Client: The target is a Nudix hydrolase domain-containing protein from Betaproteobacteria, and the binder is a 66-residue minibinder.

Target sequence: MAKERLSSAPPPGAWAVIHCTKTDTYLLGKRSRAVNNAGAWNLFGGRIDRGEAPARALMRELAEETGLRIKPKALRRISTVRHRDAADRELHYFLLEVERELSPRLNREHSRYGWFKRRELPSRLNLPTDVAIKNGLLKKGLS

Starting binder: DDDDDRRGRRQNLNDPRNRARLRRLLRRLRLPREQLQVARDYDGGTLSEAMAILRYAAALRRARRQ

Modelled complex:
């Protein structure tokens, strides 16, 4: 009744396109029952806190979700999407290139991880990953 | 704590009852089904947050028509 009249834009988010250059694969996590849309695969990342720069937010989320401690210079900003179908949410995407397929230490928000070629991505994907694909941020392999 | 567990269930979007509440709101607001995915897939979000997202989307669509 009284509180439903207030609406605000969803908080922005930052996600990492983590690409292994030697295998031409991308790192995704399978969402656990601890989060919404359990069972869907997604890029690692999450909400940007109020007053937090997108790269800092992504570094924080990567440390929490994967145990990866990434220096800011390793993240290359590749796109910011303000998508109508995402309630105009700002989605910030960064590229992290690695030379080998890393073994992340998952927190409780993800049950599994996998490295996938672009053409072999899981069929059930979370929204930020669908948006990344539609915007060409996960490129098909060179061969 | 039982109250914390009950509160968690009331807000969890993996619960089909909460998904149904979200679908009913989407239909009441006359929003396209794509907006349901946005609200449901919102990372770490609760039912309350997902409902707020739908209300924001409805307000945005109304403003764009004017």

What is the site like?

Consultant: It spans the target's proline-rich stretch around P10, an asparagine-rich loop around N36, the strand bearing R47, and patches around A86 and L127. All structures and binding changes here are computed predictions, with nothing measured in a lab. Each step is compared with the working design, the best one up to that point.

Client: Do the binder substitutions N14P and E34Q improve affinity?

Consultant: No, predicted affinity drops sharply. Binder N14 hydrogen-bonds to the backbone of target R33, V35, N37 and A38, while E34 only grazes target D85. The variant has no reliable placement. Proline cannot donate those hydrogen bonds, a plausible cause, though the pair isn't separated.

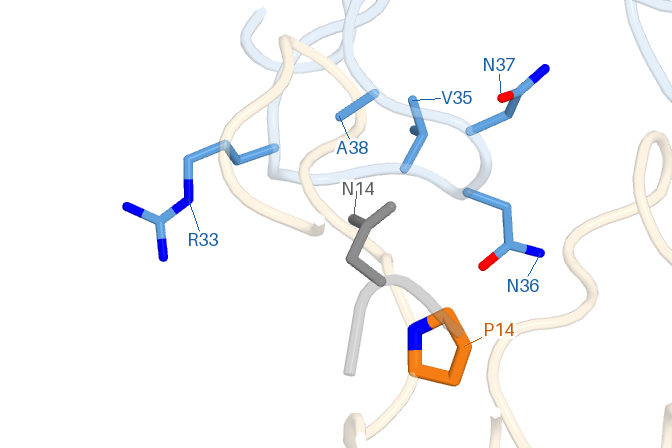
N14P overlaid on the earlier pose, with the old side chain gray, the new one orange, and target R33 and V35 to A38 blue. In every panel, a dashed line is a polar contact in that particular model; a bond that most other predictions lack is treated as absent in the text.

Client: Would Q35A with E49R make binding worse or better?

Consultant: Much worse, as modelled, with no dependable bound arrangement. Binder Q35 makes only glancing contact, but E49 forms a salt bridge with target R47. Arginine would put like charges together there, which probably matters more.

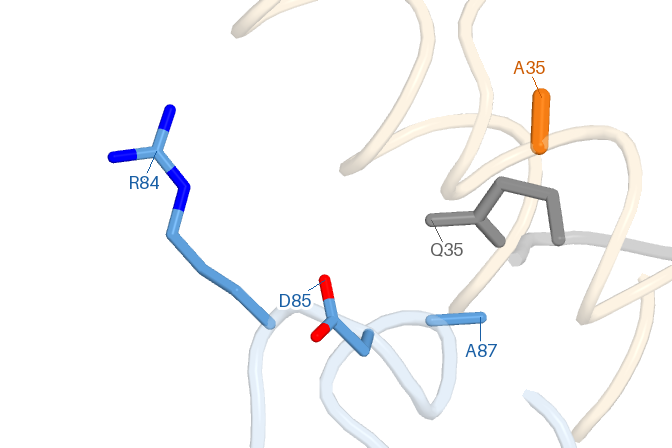
Q35A overlaid on the earlier pose, near target R84, D85 and A87.

Client: Do V38L and E49Y tend to improve or spoil binding?

Consultant: They are predicted to spoil it badly. Binder V38 rests against target A86 and L127, but the variant's placement is too uncertain to judge leucine's fit. Tyrosine removes the charge that pairs with target R47, a likely cost.

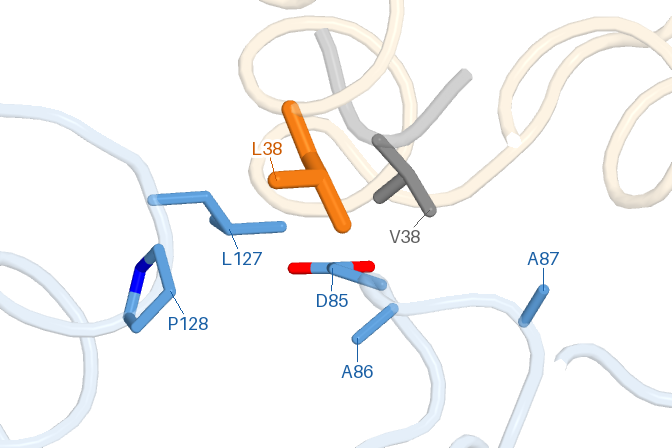
V38L overlaid on the earlier pose, near target A86 and L127.

Client: Is binding preserved with V38M and Y42L?

Consultant: Preserved and improved in the prediction, so this becomes the working design. Binder M38 still meets target A86 and L127, and binder Q37 gains contact with L127. L42 keeps tyrosine's contact with target P11 and its backbone hydrogen bond to target N36, but gives up target P10, R47 and R89. Flexible methionine beside a smaller leucine may fit better, though the contacts alone don't explain the gain.

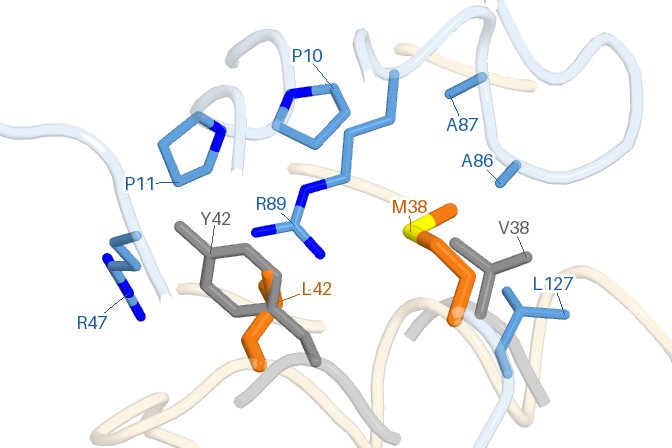
V38M and Y42L among target P10, P11, R47, A86, R89 and L127.

Client: Does R40M improve affinity?

Consultant: No, computed affinity is steady, and the working design stays. Arginine and methionine alike only brush target N36 and N37. Binder N14 loses its bonds to the backbone of target N37 and A38, at no evident cost.

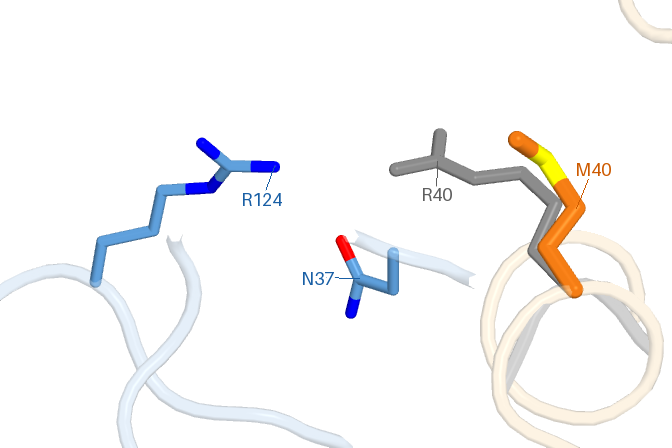
R40M near target N37 and R124.

Client: Would N12L with L13V make binding worse or better?

Consultant: Far worse, by prediction, leaving no trustworthy complex. Binder L13 lies against target N36, which binder N12 just reaches. Shorter, branched valine or the loss of polar asparagine might distort the loop carrying binder N14.

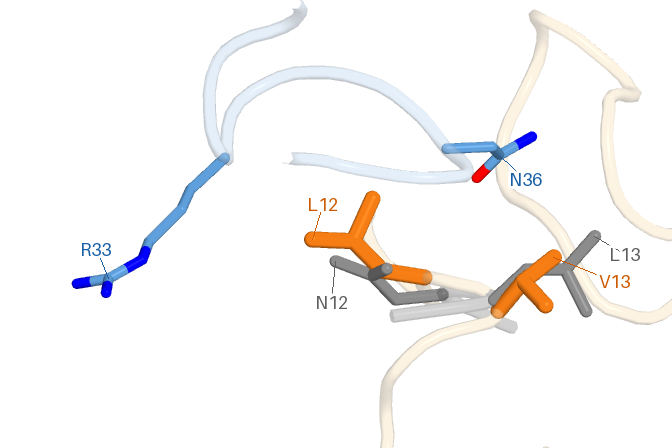
N12L and L13V overlaid on the earlier pose, near target R33 and N36.

Client: Does R40M together with D43E tend to improve or spoil binding?

Consultant: It tends to improve modelled binding, and both substitutions join the working design. Binder D43 pairs with target R31 but sits near the like charge of target E65. The longer E43 instead pairs with target R89 and touches target G46, keeping the backbone hydrogen bond to target R47. Since R40M alone is neutral, glutamate's reach probably supplies the gain.

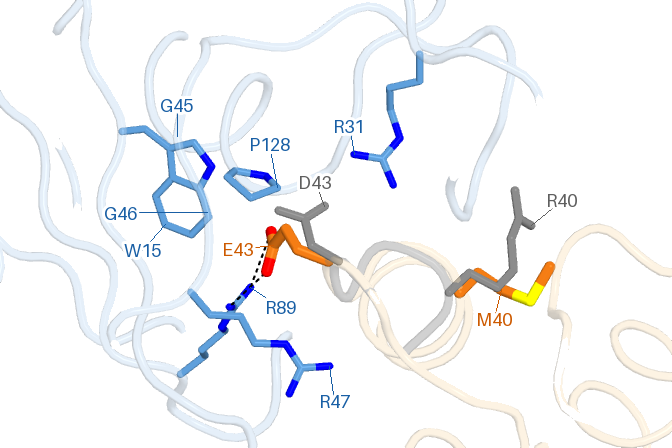
D43E and R40M with target R31, G46, R47 and R89.

Client: Is binding preserved with E49T and R55K?

Consultant: No, predicted binding is greatly reduced. Neither new residue holds a lasting contact: T49 loses the salt bridge to target R47, and K55 loses arginine's packing against target R5 and S7. Binder A52 also loses its backbone bond to target S8. Either substitution could contribute.

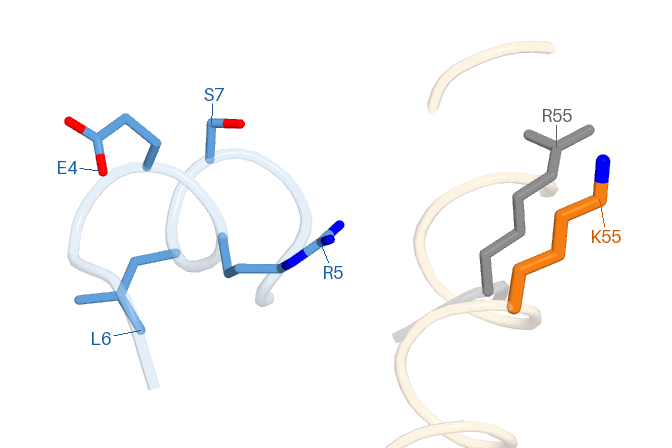
R55K beside target E4, R5, L6 and S7.

Client: Do E49S and I53F improve affinity?

Consultant: No, expected affinity falls steeply. Binder F53 keeps isoleucine's contact with target P10 and adds target A86 and A87. However, S49 loses target R47, and binder L42 comes away from target P11 and R47. The extra packing apparently cannot make up for these losses, or the ring itself disturbs the fit.

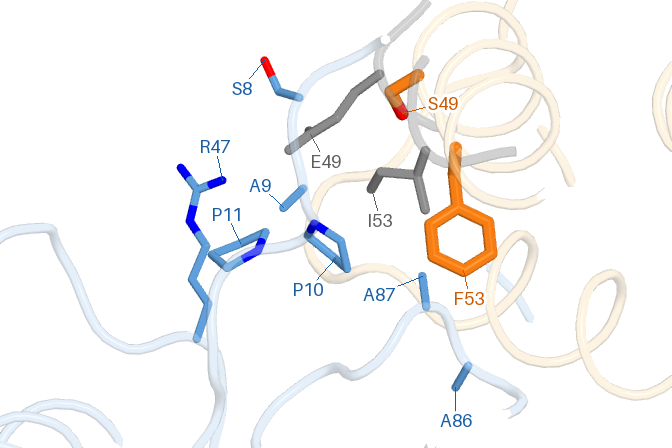
I53F and E49S with target P10, P11, R47, A86 and A87.

Client: Would Y56K with R64K make binding worse or better?

Consultant: Much worse in the prediction. Binder Y56 lies across target S8, A9, P10 and A87, with a backbone hydrogen bond to target S7; lysine retains only S8. Binder K64 loses arginine's salt bridge to target D88 yet stays near positive target R84. A broad ring probably covers that surface better than lysine can, but both substitutions remove contacts.

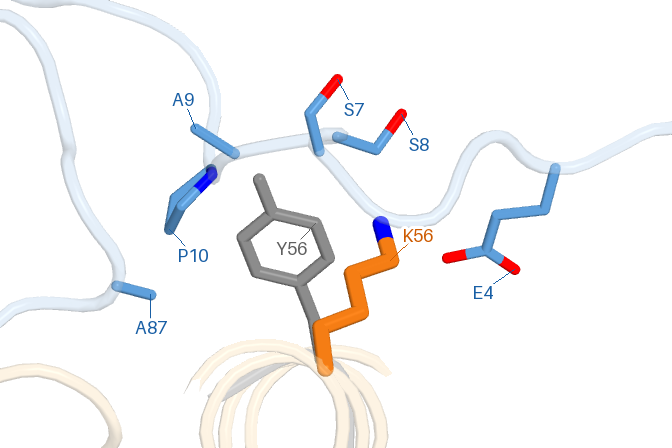
Y56K beside target S7, S8, A9, P10 and A87.

Client: Does R55F tend to improve or spoil binding?

Consultant: It seems to do neither in the prediction, and isn't kept. Phenylalanine rests against target R5 and S7 as arginine does, without the like charge, and binder Q35 gains contact with target A86. Charge seems unimportant at this position.

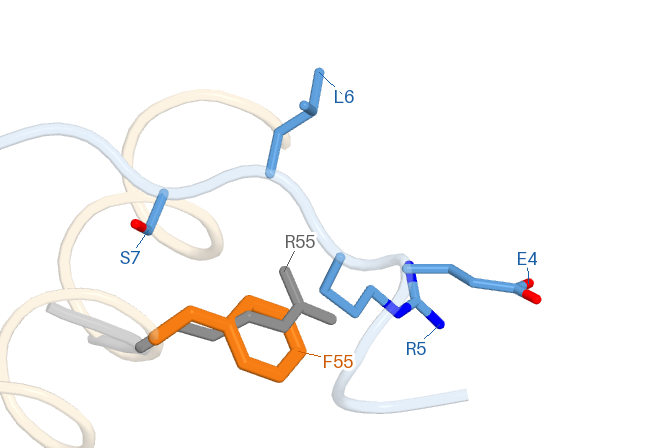
R55F beside target R5 and S7.

Client: Is binding preserved in the E49Q variant?

Consultant: No, modelled binding is sharply reduced. Glutamine is about glutamate's size but uncharged, and the salt bridge to target R47 dwindles to a faint touch. Binder A52 and R55 also lose contact with target S7. This lone substitution points to the negative charge itself, and fits every earlier replacement of E49.

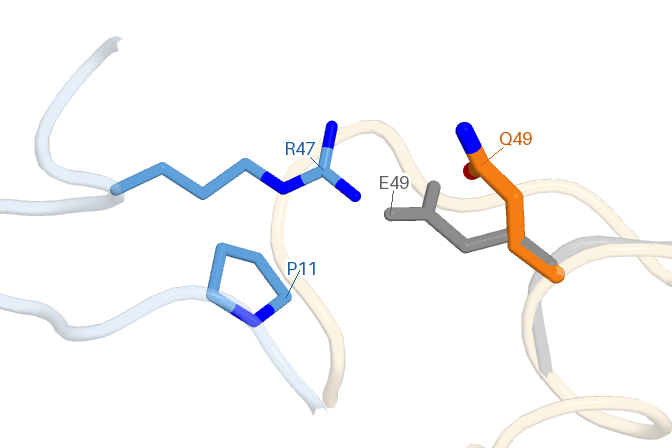
E49Q near target P11 and R47.

Client: Do I53K and R55Y improve affinity?

Consultant: No, predicted affinity plunges, and the binder has no convincing placement. Binder I53 normally meets target P10, and R55 meets target R5 and S7. Since phenylalanine is tolerated at 55, a charged lysine against nonpolar proline is the likelier problem.

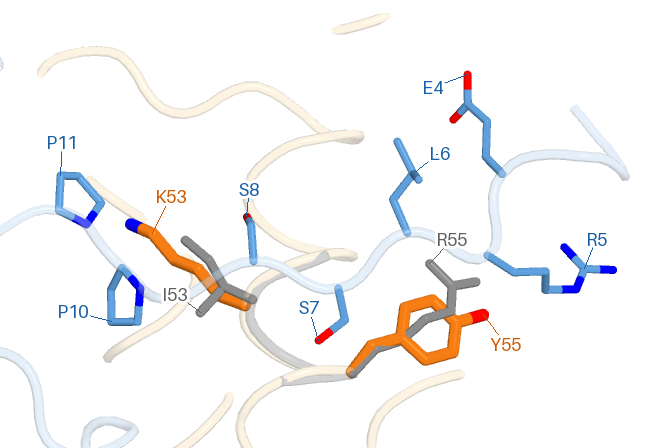
I53K and R55Y overlaid on the earlier pose, near target R5, S7 and P10.

Client: Would Q37T with R64S make binding worse or better?

Consultant: Neither, as computed, so the working design stands. The shorter T37 scarcely reaches target L127. S64 loses both the salt bridge to target D88 and the like-charge approach to target R84, which may offset each other, while binder Q35 gains a bond to R84's backbone. This tolerance suggests Y56K drives the earlier loss with R64K.

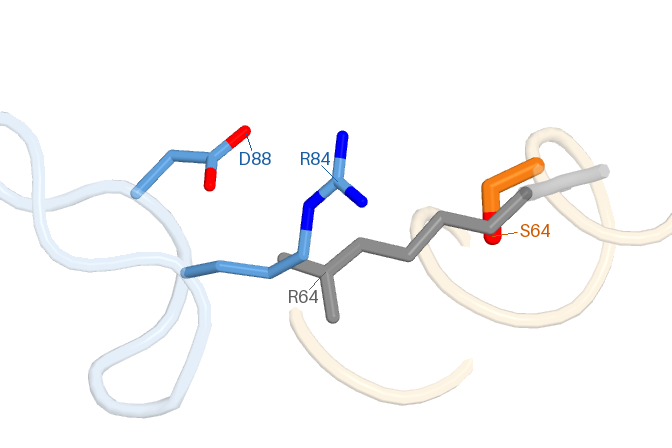
R64S near target R84 and D88.

Client: Does Q35V tend to improve or spoil binding?

Consultant: It tends to improve predicted binding, and enters the working design. Glutamine's bonds to the backbone of target D85 and A87 give way to a backbone-to-backbone bond with D85. Binder L13 and N14 gain hydrogen bonds to target N36 and A38, and binder E34 meets target H83, though binder D41, L42 and E43 shed some contact. The compact valine may let the binder settle differently.

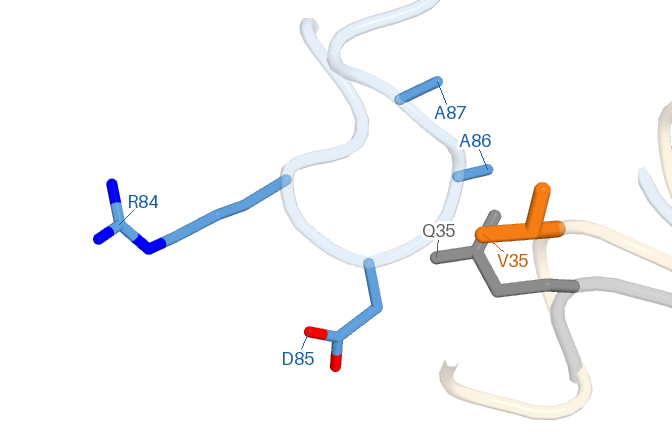
Q35V beside target R84, D85, A86 and A87.

Client: Is binding preserved in the N12D variant?

Consultant: No, it's predicted to be reduced. Asparagine's light touch on target N36 disappears, binder L13 and N14 lose contacts with that same residue, and binder D41 loses its salt bridge to target R31. The added charge may unsettle the binder's loop.

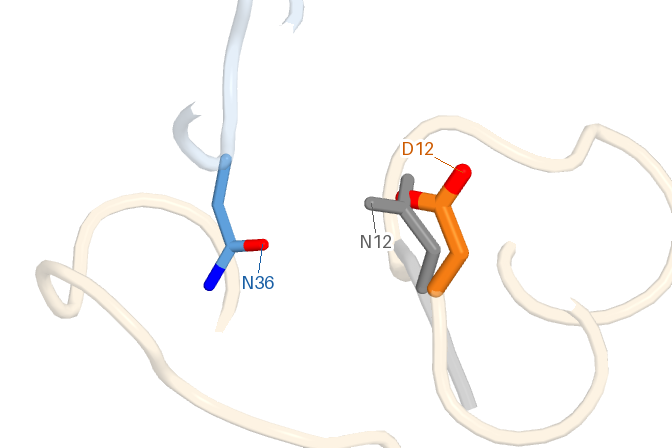
N12D near target N36.

Client: Does D1M improve affinity?

Consultant: No, expected affinity is steady, and the substitution isn't kept. Neither side chain at this end of the binder stays in touch with the target. Binder N14 loses its packing against target N36 without apparent penalty.

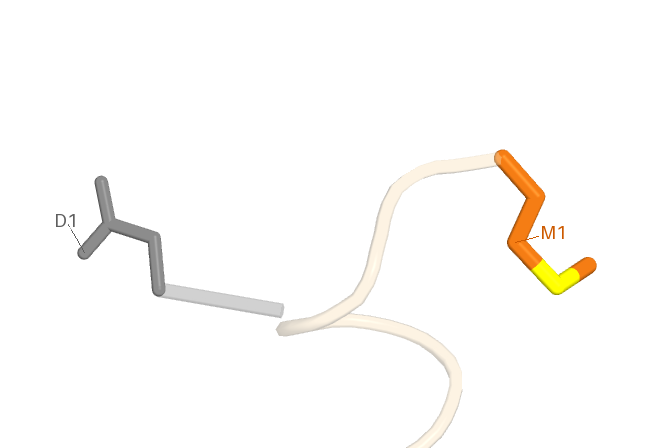
D1M, with the old binder overlaid on the new pose and no target residue close enough to draw.

Client: Would M38V with L42Y make binding worse or better?

Consultant: Far worse, as modelled. These restore the starting residues. Binder M38 now reaches target P10, A86 and R89, whereas valine meets target A86 and L127. Y42 adds target P10 and R47, but binder L13 and N14 lose contacts with target N36, and E34 leaves target H83. Methionine and leucine seem to seat the whole binder better, with credit belonging to the pair.

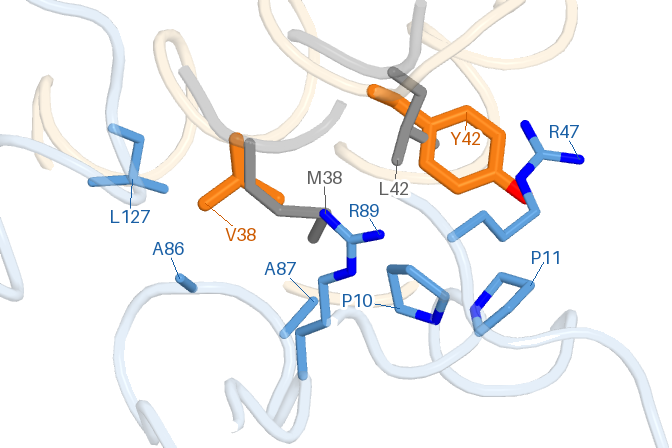
M38V and L42Y among target P10, P11, R47, A86, R89 and L127.

Client: Do N14L and G45N tend to improve or spoil binding?

Consultant: They spoil predicted binding severely. Binder L14 touches target V35, but its side chain cannot make asparagine's bonds to the backbone of target V35, N37 and A38. Binder N45 loses glycine's backbone bond to target N36 and only skims target R47. Both remove bonds to the same target loop, so either may be responsible.

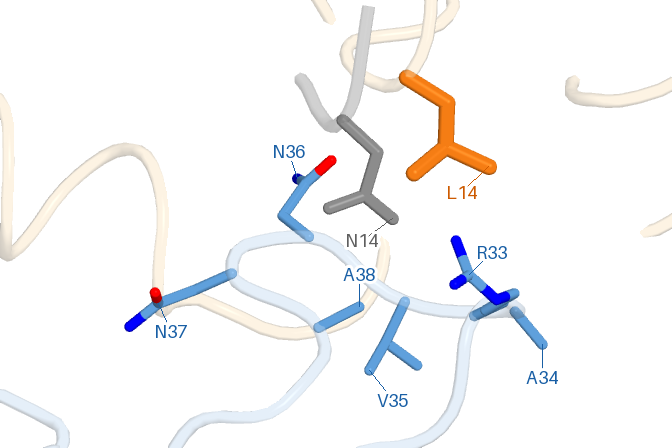
N14L beside target R33 through A38.

Client: Which design comes out best overall?

Consultant: The one carrying Q35V, V38M, R40M, Y42L and D43E. It is predicted to bind far better than the start, with a confidently modelled interface.

Final binder: DDDDDRRGRRQNLNDPRNRARLRRLLRRLRLPREVLQMAMDLEGGTLSEAMAILRYAAALRRARRQ

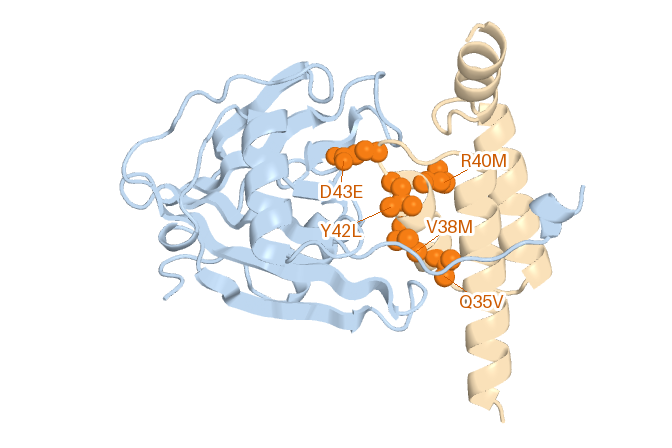
The final complex, with the target pale blue, the binder pale orange and side chains that differ from the start as orange spheres.

Client: What does this target want from a binder?

Consultant: Most clearly, the predictions favor negatively charged glutamate at binder position 49, facing target R47. They also favor keeping binder L13, N14 and G45 against the target's N36 loop, with asparagine's amide bonding to its backbone, and nonpolar I53 and aromatic Y56 against target P10. That evidence comes from paired substitutions, as does the preference for methionine at 38 with leucine at 42. Compact valine suits binder position 35, and glutamate suits 43, where it ends up paired with target R31 alongside binder D41.

Binder positions 1, 37, 40, 55 and 64 each tolerate at least one alternative. The predictions argue against neutralizing or reversing the charge at 49, adding an acid at 12, removing the amide at 14, placing lysine at 53 or 56, or pairing valine at 38 with tyrosine at 42.